# Fitting an antibody to a DUF3108 domain

How do you cover a greasy surface while satisfying the polar groups in and around it? This site on a DUF3108 domain-containing protein from Bdellovibrionales mixes methionines and other nonpolar residues with glutamines along its strands, while its loops carry both aromatic rings and charges. The binder is an antibody Fv whose long CDR-H3 lies against those strands.

Target sequence: MGVERLTWQVGDSANYNVNMGFIQGTMEMVVASVGADGIWMHQNVDLGFAGKQEIKTLIDAETGAIKKMIVNGKEEQVPDQNIEVISTNQEQVTVPAGTFDSMHVVAREQGKSEDINIWANPLVVPMSGMLKQVAPGPMGEITIECTAFHRN

Starting design: VH: QVQLVQSGAEVKKPGASVKLSCKASGFTSTKEYISWVRQAPGQGLEWMGEINPKRGTTNYAQKFQGRVTITADTSTSTAYMELSSLRSEDTAVYYCARSELFIVPGFLILLRLGFDSWGQGTLVTVSS VL: DIQMTQSPSSLSASVGDKVTITCHASQGIDSKLAWYQQKPGKAPKPLIYAASYLPSGVPSRFSGGGSGADYTLTISSLQPEDFATYYCQQNDLSSWTFGQGTKVEIK

Co-folded model of the target and the binder:
């Protein structure tokens, strides 16, 4: 398979259901601006009774690295995540937004024993291309599924 | 499981400093934090500050700014808290406690739930 | 600067009673609240996270509720081993604040 470069455009968006055990919420992601400093992505998370988070990230257009992170109006230290890829396979995934070809990635965080399952297709869903994720969480398993997306 | 074992009791005079230790079973993640919490006799719990051992970053409660220093040595999996200019009202049991920052991969949803492990506590007595 | 105020400061109850403890935050905290139990001479232990989540090993008689600035810890049927002091705690990602505690005494 070939590797393709993804171009993020202002107004690209993806929406998700977020299930975190007894918490059921939603998330909306959008490319807010593209400029000389990089790409600003806005993420609005609504976890119902567990509150809302507004997360803004400045992404380096060349490397994809997060340069700045603002959470609820306060700049926060960008966290490290040490994720190992364990396996990859092509398969179809069905989410509320539809059924799509995907790369199913099995990964694991360094120092943890449980798998993270990711289904992505950057040619379909903008930004990271995330269609579905199943991951361990501190209050049980987390499932995130794409409900809608828009690519300009 | 993370287990936290603290250093032994201390007796100090006013004006001195004390440095307490908290040995963990390991610091394996850049999302782990060690906090220090004190409890004066018959009183409630009071958060003093925290450190991320792998990153070396600290946060201190305003009340303790300038008097508390929290450090960590990742090679020995040990966190330290030093409190200076001791007064009699600093007499308390000092606990270390662990928490974790959880981040939903790829989405940066941030969660901190609370302290999941506590040390056994260290009594510090400040008296003339 | 978020202040946490618990009510009552202390209470006495009989085995089998329903006990409710409240925690009031000086502003809304979006369920970023934990509850701890502390027995005399022991370190605190967690009871509840995220206002209402019970970690593994916590008896089901404990429950948490509330939203915004006002939260509760409920013990549905008080047991002799529930004699303890209970603390609420909030976070804002970079700091933690405890309530002053509620002492529960068994008659």
């Amino acid at each position: 398979m070939g590797v393709e470069r993804l171009t993020w455009q202002v107004g690209d968006s993806a929406n998700y259901n977020v299930n975190m055990g007894f918490i059921q919420g939603t998330m909306e992601m959008v490319v807010a601006s593209v400029g000389a400093d990089g790409i600003w992505m806005h993420q609005n998370v609504d976890l119902g009774f567990a509150g809302k988070q507004e997360i803004k990230t400045l992404i380096d257009a060349e490397t994809g690295a997060i340069k700045k992170m603002i959470v609820n109006g306060k700049e926060e230290q960008v966290p490290d995540q040490n994720i190992e890829v364990i396996s990859t396979n092509q398969e179809q995934v069905t989410v509320p937004a539809g059924t799509f070809d995907s790369m199913h990635v099995v990964a694991r965080e360094q120092g943890k024993s449980e798998d993270i399952n990711i289904w992505a297709n950057p040619l379909v869903v903008p930004m990271s291309g995330m269609l579905k994720q199943v991951a361990p969480g501190p209050m049980g398993e987390i499932t995130i599924e794409c409900t809608a997306f828009h690519r300009n | 499981q993370v287990q936290l074992v603290q250093s032994g009791a201390e007796v100090k005079k006013p004006g001195a400093s004390v440095k307490l230790s908290c040995k963990a079973s390991g610091f394996t993640s850049t999302k782990e934090y060690i906090s220090w919490v004190r409890q004066a006799p018959g009183q409630g719990l009071e958060w003093m500050g925290e450190i991320n051992p792998k990153r070396g970053t600290t946060n201190y409660a305003q009340k303790f700014q300038g008097r508390v220093t929290i450090t960590a040595d990742t090679s020995t999996s040990t966190a330290y808290m030093e409190l200076s200019s001791l007064r009699s009202e600093d007499t308390a049991v000092y606990y270390c406690a662990r928490s974790e920052l959880f981040i939903v991969p790829g989405f940066l949803i941030l969660l901190r739930l609370g302290f999941d492990s506590w040390g056994q506590g260290t009594l510090v007595t400040v008296s003339s | 600067d978020i202040q946490m105020t618990q009510s009552p400061s202390s209470l006495s109850a009989s085995v089998g009673d329903k006990v409710t403890i409240t925690c009031h935050a000086s502003q809304g905290i979006d369920s970023k609240l934990a509850w701890y139990q502390q027995k005399p001479g022991k370190a605190p232990k967690p009871l509840i996270y995220a206002a209402s989540y019970l970690p593994s090993g916590v008896p089901s008689r404990f429950s948490g509720g509330g939203s915004g600035a006002d939260y509760t810890l409920t013990i549905s049927s008080l047991q002799p081993e529930d004699f303890a002091t209970y603390y609420c705690q909030q976070n804002d990602l970079s700091s933690w604040t405890f309530g002053q505690g509620t002492k529960v005494e068994i008659k």

Every verdict on binding comes from a computed assessment of a predicted structure; nothing is measured. H: and L: mark the antibody's heavy and light chains, and unprefixed residues belong to the target. Numbering runs sequentially along each chain. Each candidate is built on and compared with the incumbent, the best design so far.

## The light-chain edge and CDR-H3

L:Ser52, in CDR-L2, only grazes Phe22 and Phe49. If we swap in L:S52L, does the binder hold onto the target any differently?

Result: Not really; the predicted hold is about the same, and the swap is set aside. Leucine settles against both rings, but the added contact brings no clear benefit here.

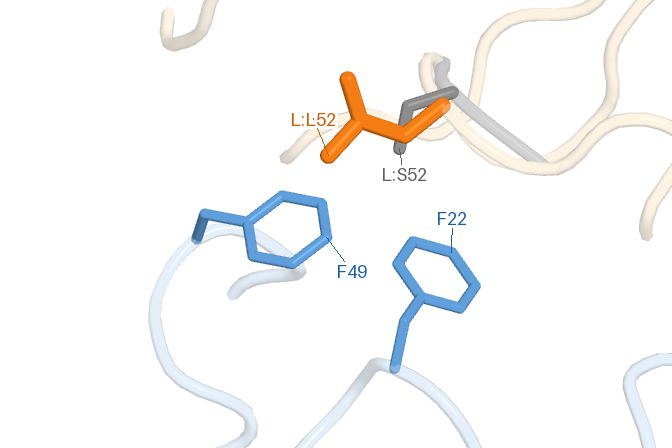
L:S52L beside Phe22 and Phe49, with the old side chain gray, the new one orange and target residues blue. These views use one predicted model apiece and draw its polar contacts as dashes; the text goes by what most predictions agree on, which may be fewer bonds.

In CDR-H3, H:Ile109 rests on Val18, Met27 and Val45, and H:Leu113 on Pro138 and Met139. With H:I109P and H:L113Q, is binding tightened or loosened?

Result: Greatly loosened, by the prediction, so the incumbent stays. The complex is too uncertain to read new contacts from. Proline may distort the loop and glutamine may suit a nonpolar patch poorly, but their effects cannot be separated.

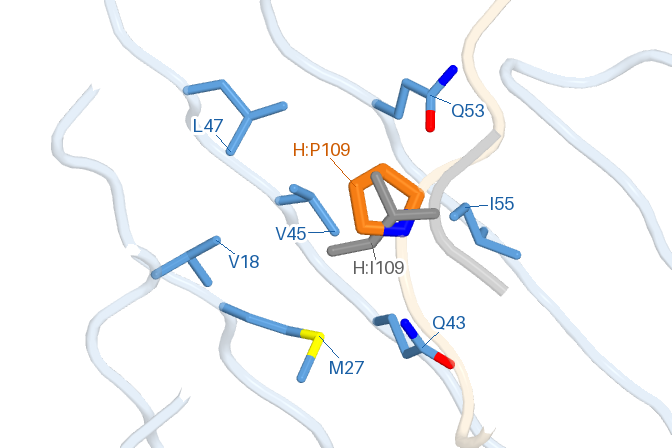
H:I109P with target residues including Val18, Met27 and Val45.

H:Pro105 touches Ile116, and its backbone hydrogen-bonds to Gln133. If we introduce H:P105E, does binding go down?

Result: No, predicted binding holds steady, and proline stays. Glutamate keeps the backbone bond and meets Ile83, but sits near the like charge of Glu109, while hydrogen bonds to Asp80 and Gln81 disappear elsewhere. The contacts do not explain why this costs so little.

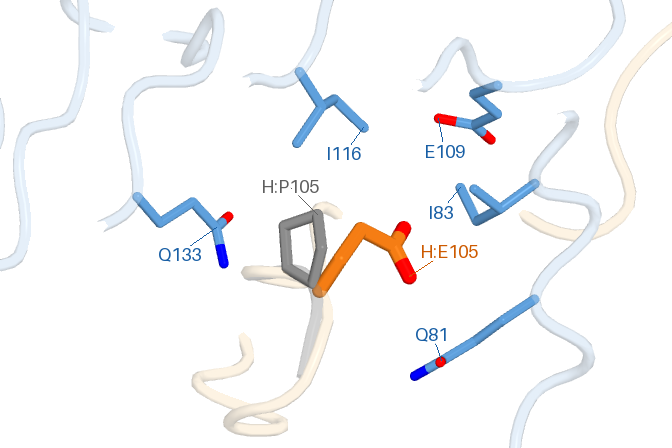
H:P105E among Gln81, Ile83, Glu109, Ile116 and Gln133.

H:Leu111 lies against Met20. How does H:L111Y alter the way the binder recognises the target?

Result: Predicted recognition improves, and this candidate becomes the incumbent. Tyrosine keeps Met20 and also reaches Pro138, so its larger ring plausibly helps by bridging a strand and a loop. Nearby, H:Val104 takes over Ile142 from H:Phe102, which also leaves Pro136 and Gly137.

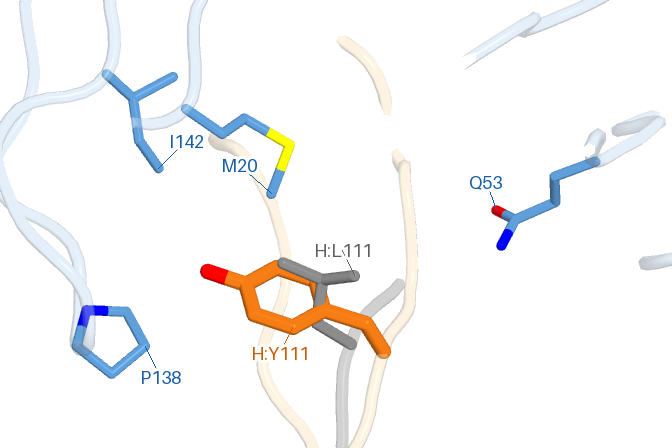
H:L111Y with Met20, Gln53, Pro138 and Ile142.

H:Leu108 contacts Ile66 and Met69. What is the call on H:L108N: keep, cut or indifferent?

Result: Keep; computed binding improves, and the swap joins H:L111Y in the incumbent. Asparagine merely brushes Ile55, Ile66, Met69, Val78 and Gln81. Lighter contact does not explain the gain, though a smaller, polar side chain might let the loop settle more easily.

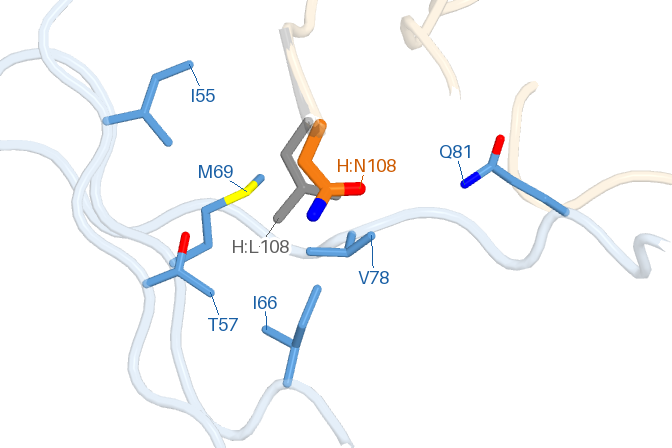
H:L108N amid Ile55, Thr57, Ile66, Met69, Val78 and Gln81.

H:Phe107 nestles among Tyr16, Met27, Met29, Met130, Gln133 and Ile144, with a backbone hydrogen bond to Gln43. H:Leu113 covers Pro138 and Met139. Which direction does affinity move with H:F107Y and H:L113Y?

Result: Steeply downward in the prediction, so neither swap is kept. H:Tyr107 retains all its partners except Gln133, H:Tyr113 loses Met139, and H:Tyr111 comes away from Met20 and Pro138. A hydroxyl in a largely nonpolar pocket could be costly, as could extra bulk at H:113 displacing its neighbour.

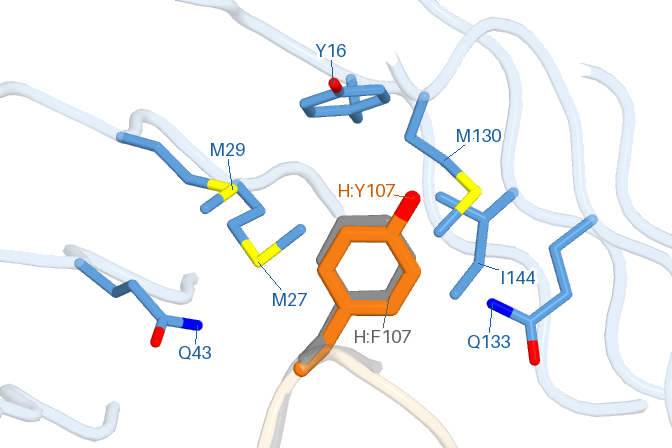
H:F107Y with target residues including Tyr16, Met27, Met29 and Met130.

## CDR-H2 and the flanks of CDR-H3

H:Arg55, in CDR-H2, lies along Gln77, hydrogen-bonds to it and to the Val78 backbone, and forms a salt bridge with Asp80. If we swap in H:R55Y, does the binder hold on any differently?

Result: Not really; the modelled hold is much as before, and arginine stays. Tyrosine leans on Gln77 and Pro79 and bonds to the Asp80 backbone, while L:Ser31 loses its bond to Phe49. The salt bridge appears dispensable.

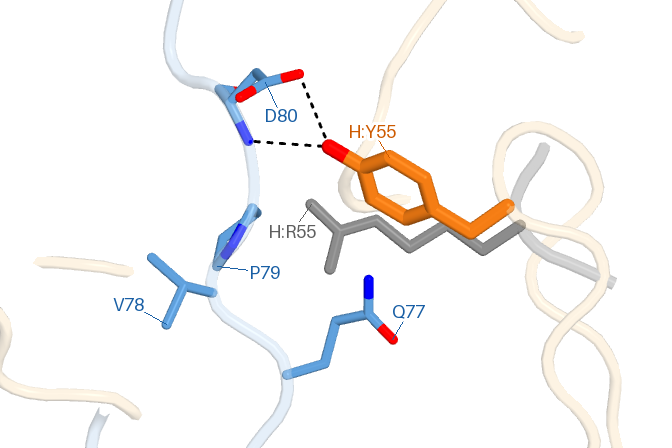
H:R55Y beside Gln77, Val78, Pro79 and Asp80.

Back in CDR-H3, H:Phe102 rests on Pro138. With H:F102W, is binding tightened or loosened?

Result: Loosened, according to the model, so phenylalanine remains. Tryptophan still meets only Pro138, and H:Glu100 gains a salt bridge to Lys112. These contacts leave the loss unexplained, although the bigger ring finds no new partner.

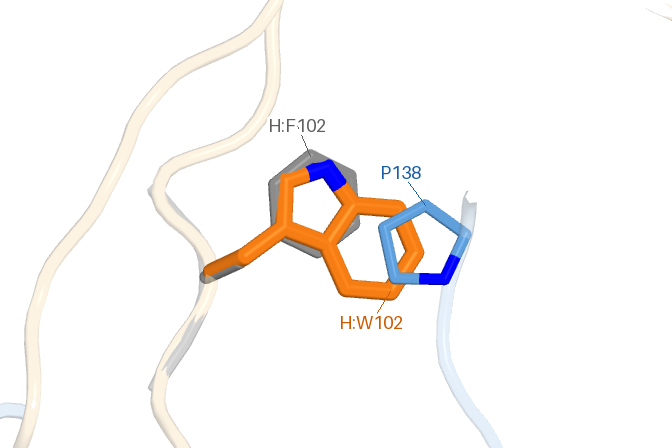
H:F102W next to Pro138.

H:Pro105 now touches Ile116 and Ala135 and keeps its backbone bond to Gln133, while H:Leu110 lies against Met69, Glu76 and Pro79. If we introduce H:P105Q and H:L110V, does binding go down?

Result: Yes, predicted binding drops, and the incumbent stands. Glutamine keeps the backbone bond, contacts Ile83 and Ile116, and hydrogen-bonds to Gln81. Valine makes a backbone bond to Gln53 but lacks leucine's packing, and hydrogen bonds to Gln77 and Asp80 vanish elsewhere. Since H:105 tolerates glutamate, the shortened H:110 is a reasonable suspect, but neither swap is tested alone.

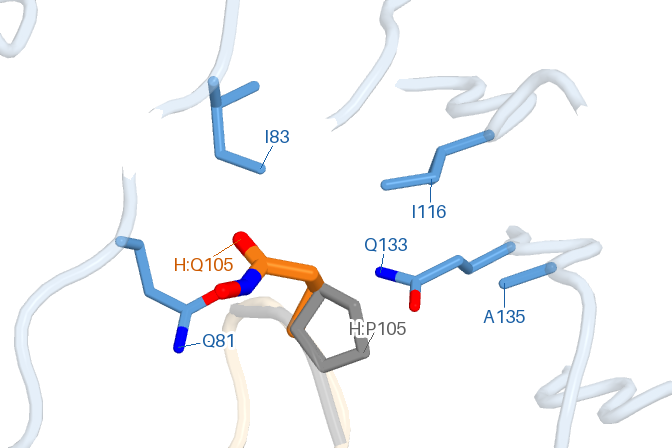
H:P105Q among Gln81, Ile83, Ile116, Gln133 and Ala135.

## The light chain around Phe22 and Phe49

L:Ser31, in CDR-L1, touches Phe49 and hydrogen-bonds to its backbone, while L:Ser52 just skims Phe22. How do L:S31A and L:S52L together alter recognition?

Result: Modelled recognition improves, and both swaps enter the incumbent. Alanine gives up the hydrogen bond but stays against Phe49, and leucine engages both phenylalanines. A more continuous nonpolar surface may suit these rings. L:S52L alone makes little difference to the starting design and L:S31A is not tested alone, so the credit belongs to the pair.

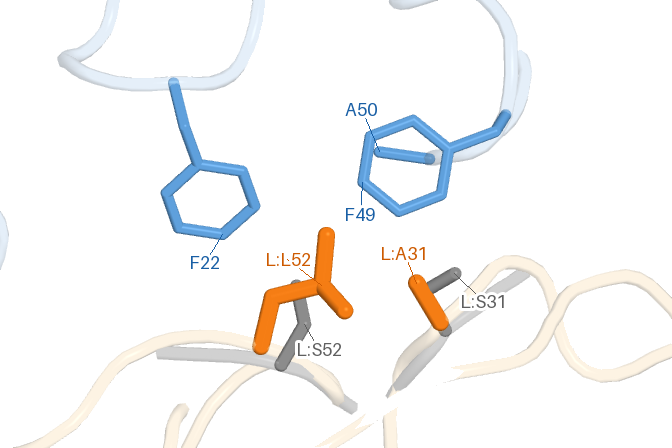
L:S31A and L:S52L with Phe22, Phe49 and Ala50.

The new L:Ala31 contacts only Phe49. What is the call on L:A31I: keep, cut or indifferent?

Result: Indifferent; predicted binding is flat, so alanine stays. Isoleucine adds Phe22, Ile23 and Ala50 as partners. There seems to be room for a larger side chain, but little reward for filling it.

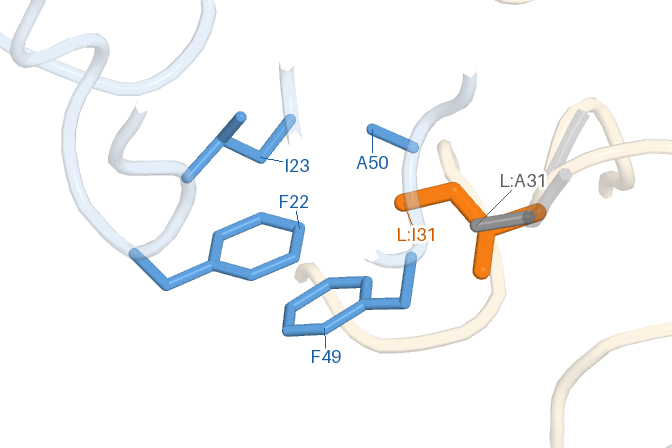
L:A31I beside Phe22, Ile23, Phe49 and Ala50.

L:Ala50, in CDR-L2, sits against Met139. Which direction does affinity move with L:A50E?

Result: Nowhere much; computed affinity stays put, as does the incumbent. Glutamate keeps Met139 and reaches Phe22 and Ile23. L:Lys32 gains a bond to the backbone of the target's Ala50, while L:Leu93 leaves Glu76. The extra contact may offset the cost of placing a charge beside nonpolar groups.

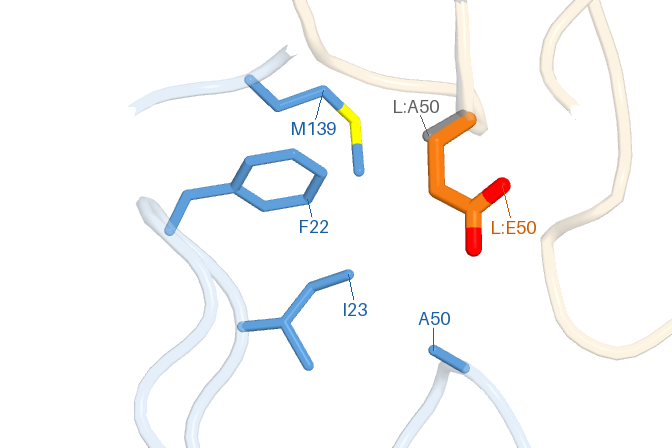
L:A50E with the target's Phe22, Ile23, Ala50 and Met139.

## The outer loops and the strands between them

In this incumbent, H:Arg55 rests on Gln77 and hydrogen-bonds to both it and the Val78 backbone. If we swap in H:R55L, does the binder hold on any differently?

Result: Not really; the expected hold is about the same, and the swap is not adopted. Leucine hardly reaches Gln77, but H:Thr57 picks up a hydrogen bond to that residue, which may compensate.

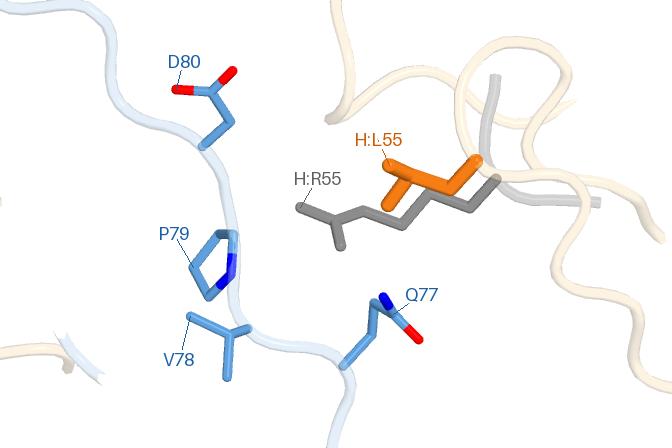
H:R55L alongside Gln77, Val78, Pro79 and Asp80.

L:Tyr53, in CDR-L2, spans Phe22 and Met139. With L:Y53S, is binding tightened or loosened?

Result: Sharply loosened, in the model, so tyrosine is retained. Serine keeps Met139 but loses Phe22, and CDR-H3 sheds contacts with Ile142 and Glu76. The ring probably fills a space between two target loops that serine is too small to bridge.

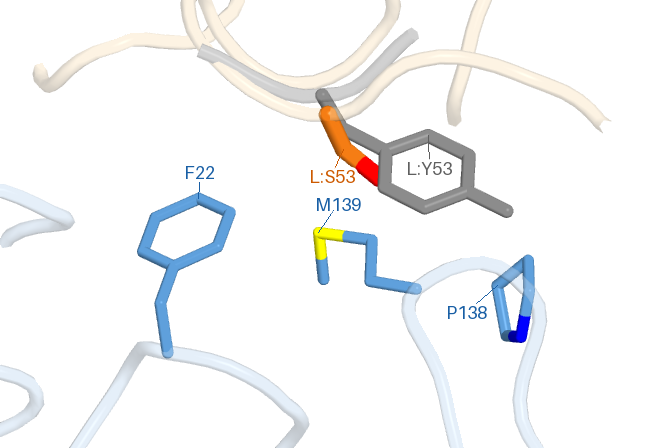
L:Y53S with Phe22, Pro138 and Met139.

H:Ile109 now sits on the strand residues Val45 and Ile55. If we introduce H:I109R, does binding go down?

Result: Yes, predicted binding drops a long way, and isoleucine stays. Arginine stretches along Val45, Leu47 and Gln53 to bond with the Ala50 backbone, while the loop loses contact with Ala135 and Ile142. Gains elsewhere, at Val18, Gln43 and Lys112, do not rescue it. The likely cost is an unpaired charge in nonpolar surroundings. A need for isoleucine's fit would also agree with the earlier proline-containing candidate.

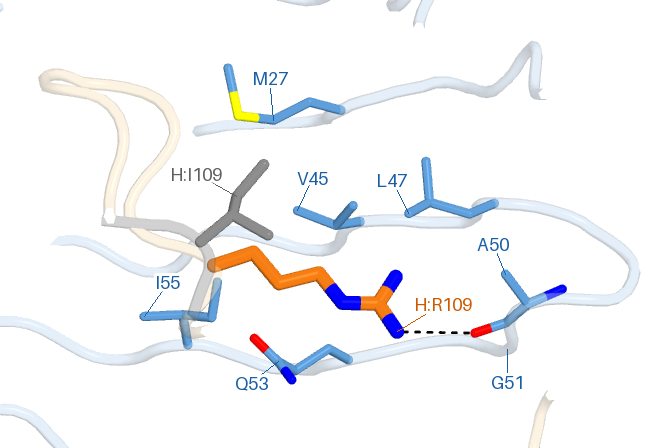
H:I109R with target residues including Val45, Leu47, Ala50, Gln53 and Ile55.

H:Arg55 still engages Gln77 and the Val78 backbone. How does H:R55H alter recognition?

Result: Predicted recognition is essentially unchanged, and the incumbent remains. Histidine touches and hydrogen-bonds to Gln77 but loses Val78, and H:Thr57 again bonds to Gln77. With tyrosine, leucine and histidine all faring like arginine, this position seems to have little side-chain preference.

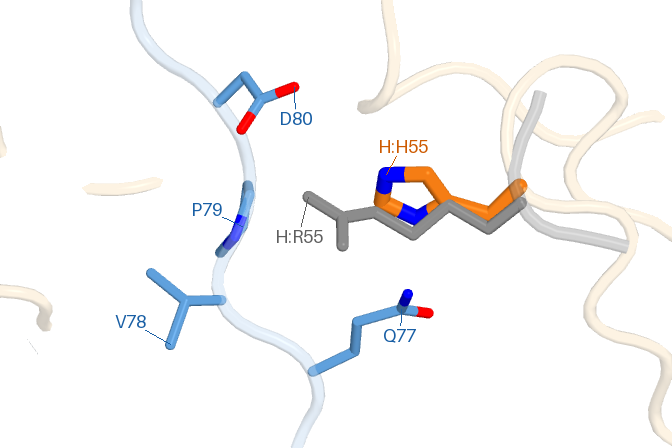
H:R55H near Gln77, Val78, Pro79 and Asp80.

## The whole interface

The best design carries H:L111Y, H:L108N, L:S31A and L:S52L. It is predicted to bind far better than the starting design, and its interface is modelled with confidence.

Final design: VH: QVQLVQSGAEVKKPGASVKLSCKASGFTSTKEYISWVRQAPGQGLEWMGEINPKRGTTNYAQKFQGRVTITADTSTSTAYMELSSLRSEDTAVYYCARSELFIVPGFNILYRLGFDSWGQGTLVTVSS VL: DIQMTQSPSSLSASVGDKVTITCHASQGIDAKLAWYQQKPGKAPKPLIYAALYLPSGVPSRFSGGGSGADYTLTISSLQPEDFATYYCQQNDLSSWTFGQGTKVEIK

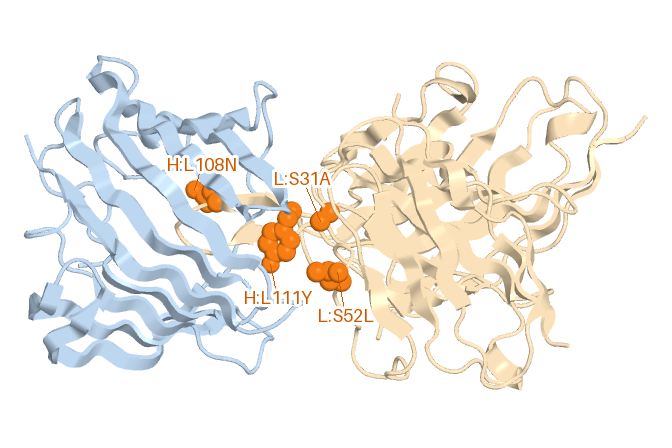
The whole final complex, with the target pale blue, the binder pale orange and side chains that differ from the start as orange spheres.

The predictions favor a largely nonpolar CDR-H3 against the strands: phenylalanine at H:107 in the methionine-rich pocket, isoleucine at H:109, and leucines at H:110 and H:113. The evidence for H:107, H:110 and H:113 comes only from contacts and paired swaps. Single swaps support tyrosine at H:111, bridging Met20 and Pro138, and asparagine over leucine at H:108, the polar exception.

On the light chain, they favor a ring at L:53 between Phe22 and Met139, with nonpolar side chains at L:31 and L:52 together covering Phe49 and Phe22. H:55 accepts varied chemistry, and H:105 and L:50 each tolerate glutamate without benefit.

They argue against arginine at H:109, serine at L:53 and tryptophan at H:102, and advise caution with proline at H:109 or tyrosines at H:107 and H:113. Extra contacts alone are a poor guide: several candidates gain a salt bridge or a hydrogen bond and are still predicted to bind worse.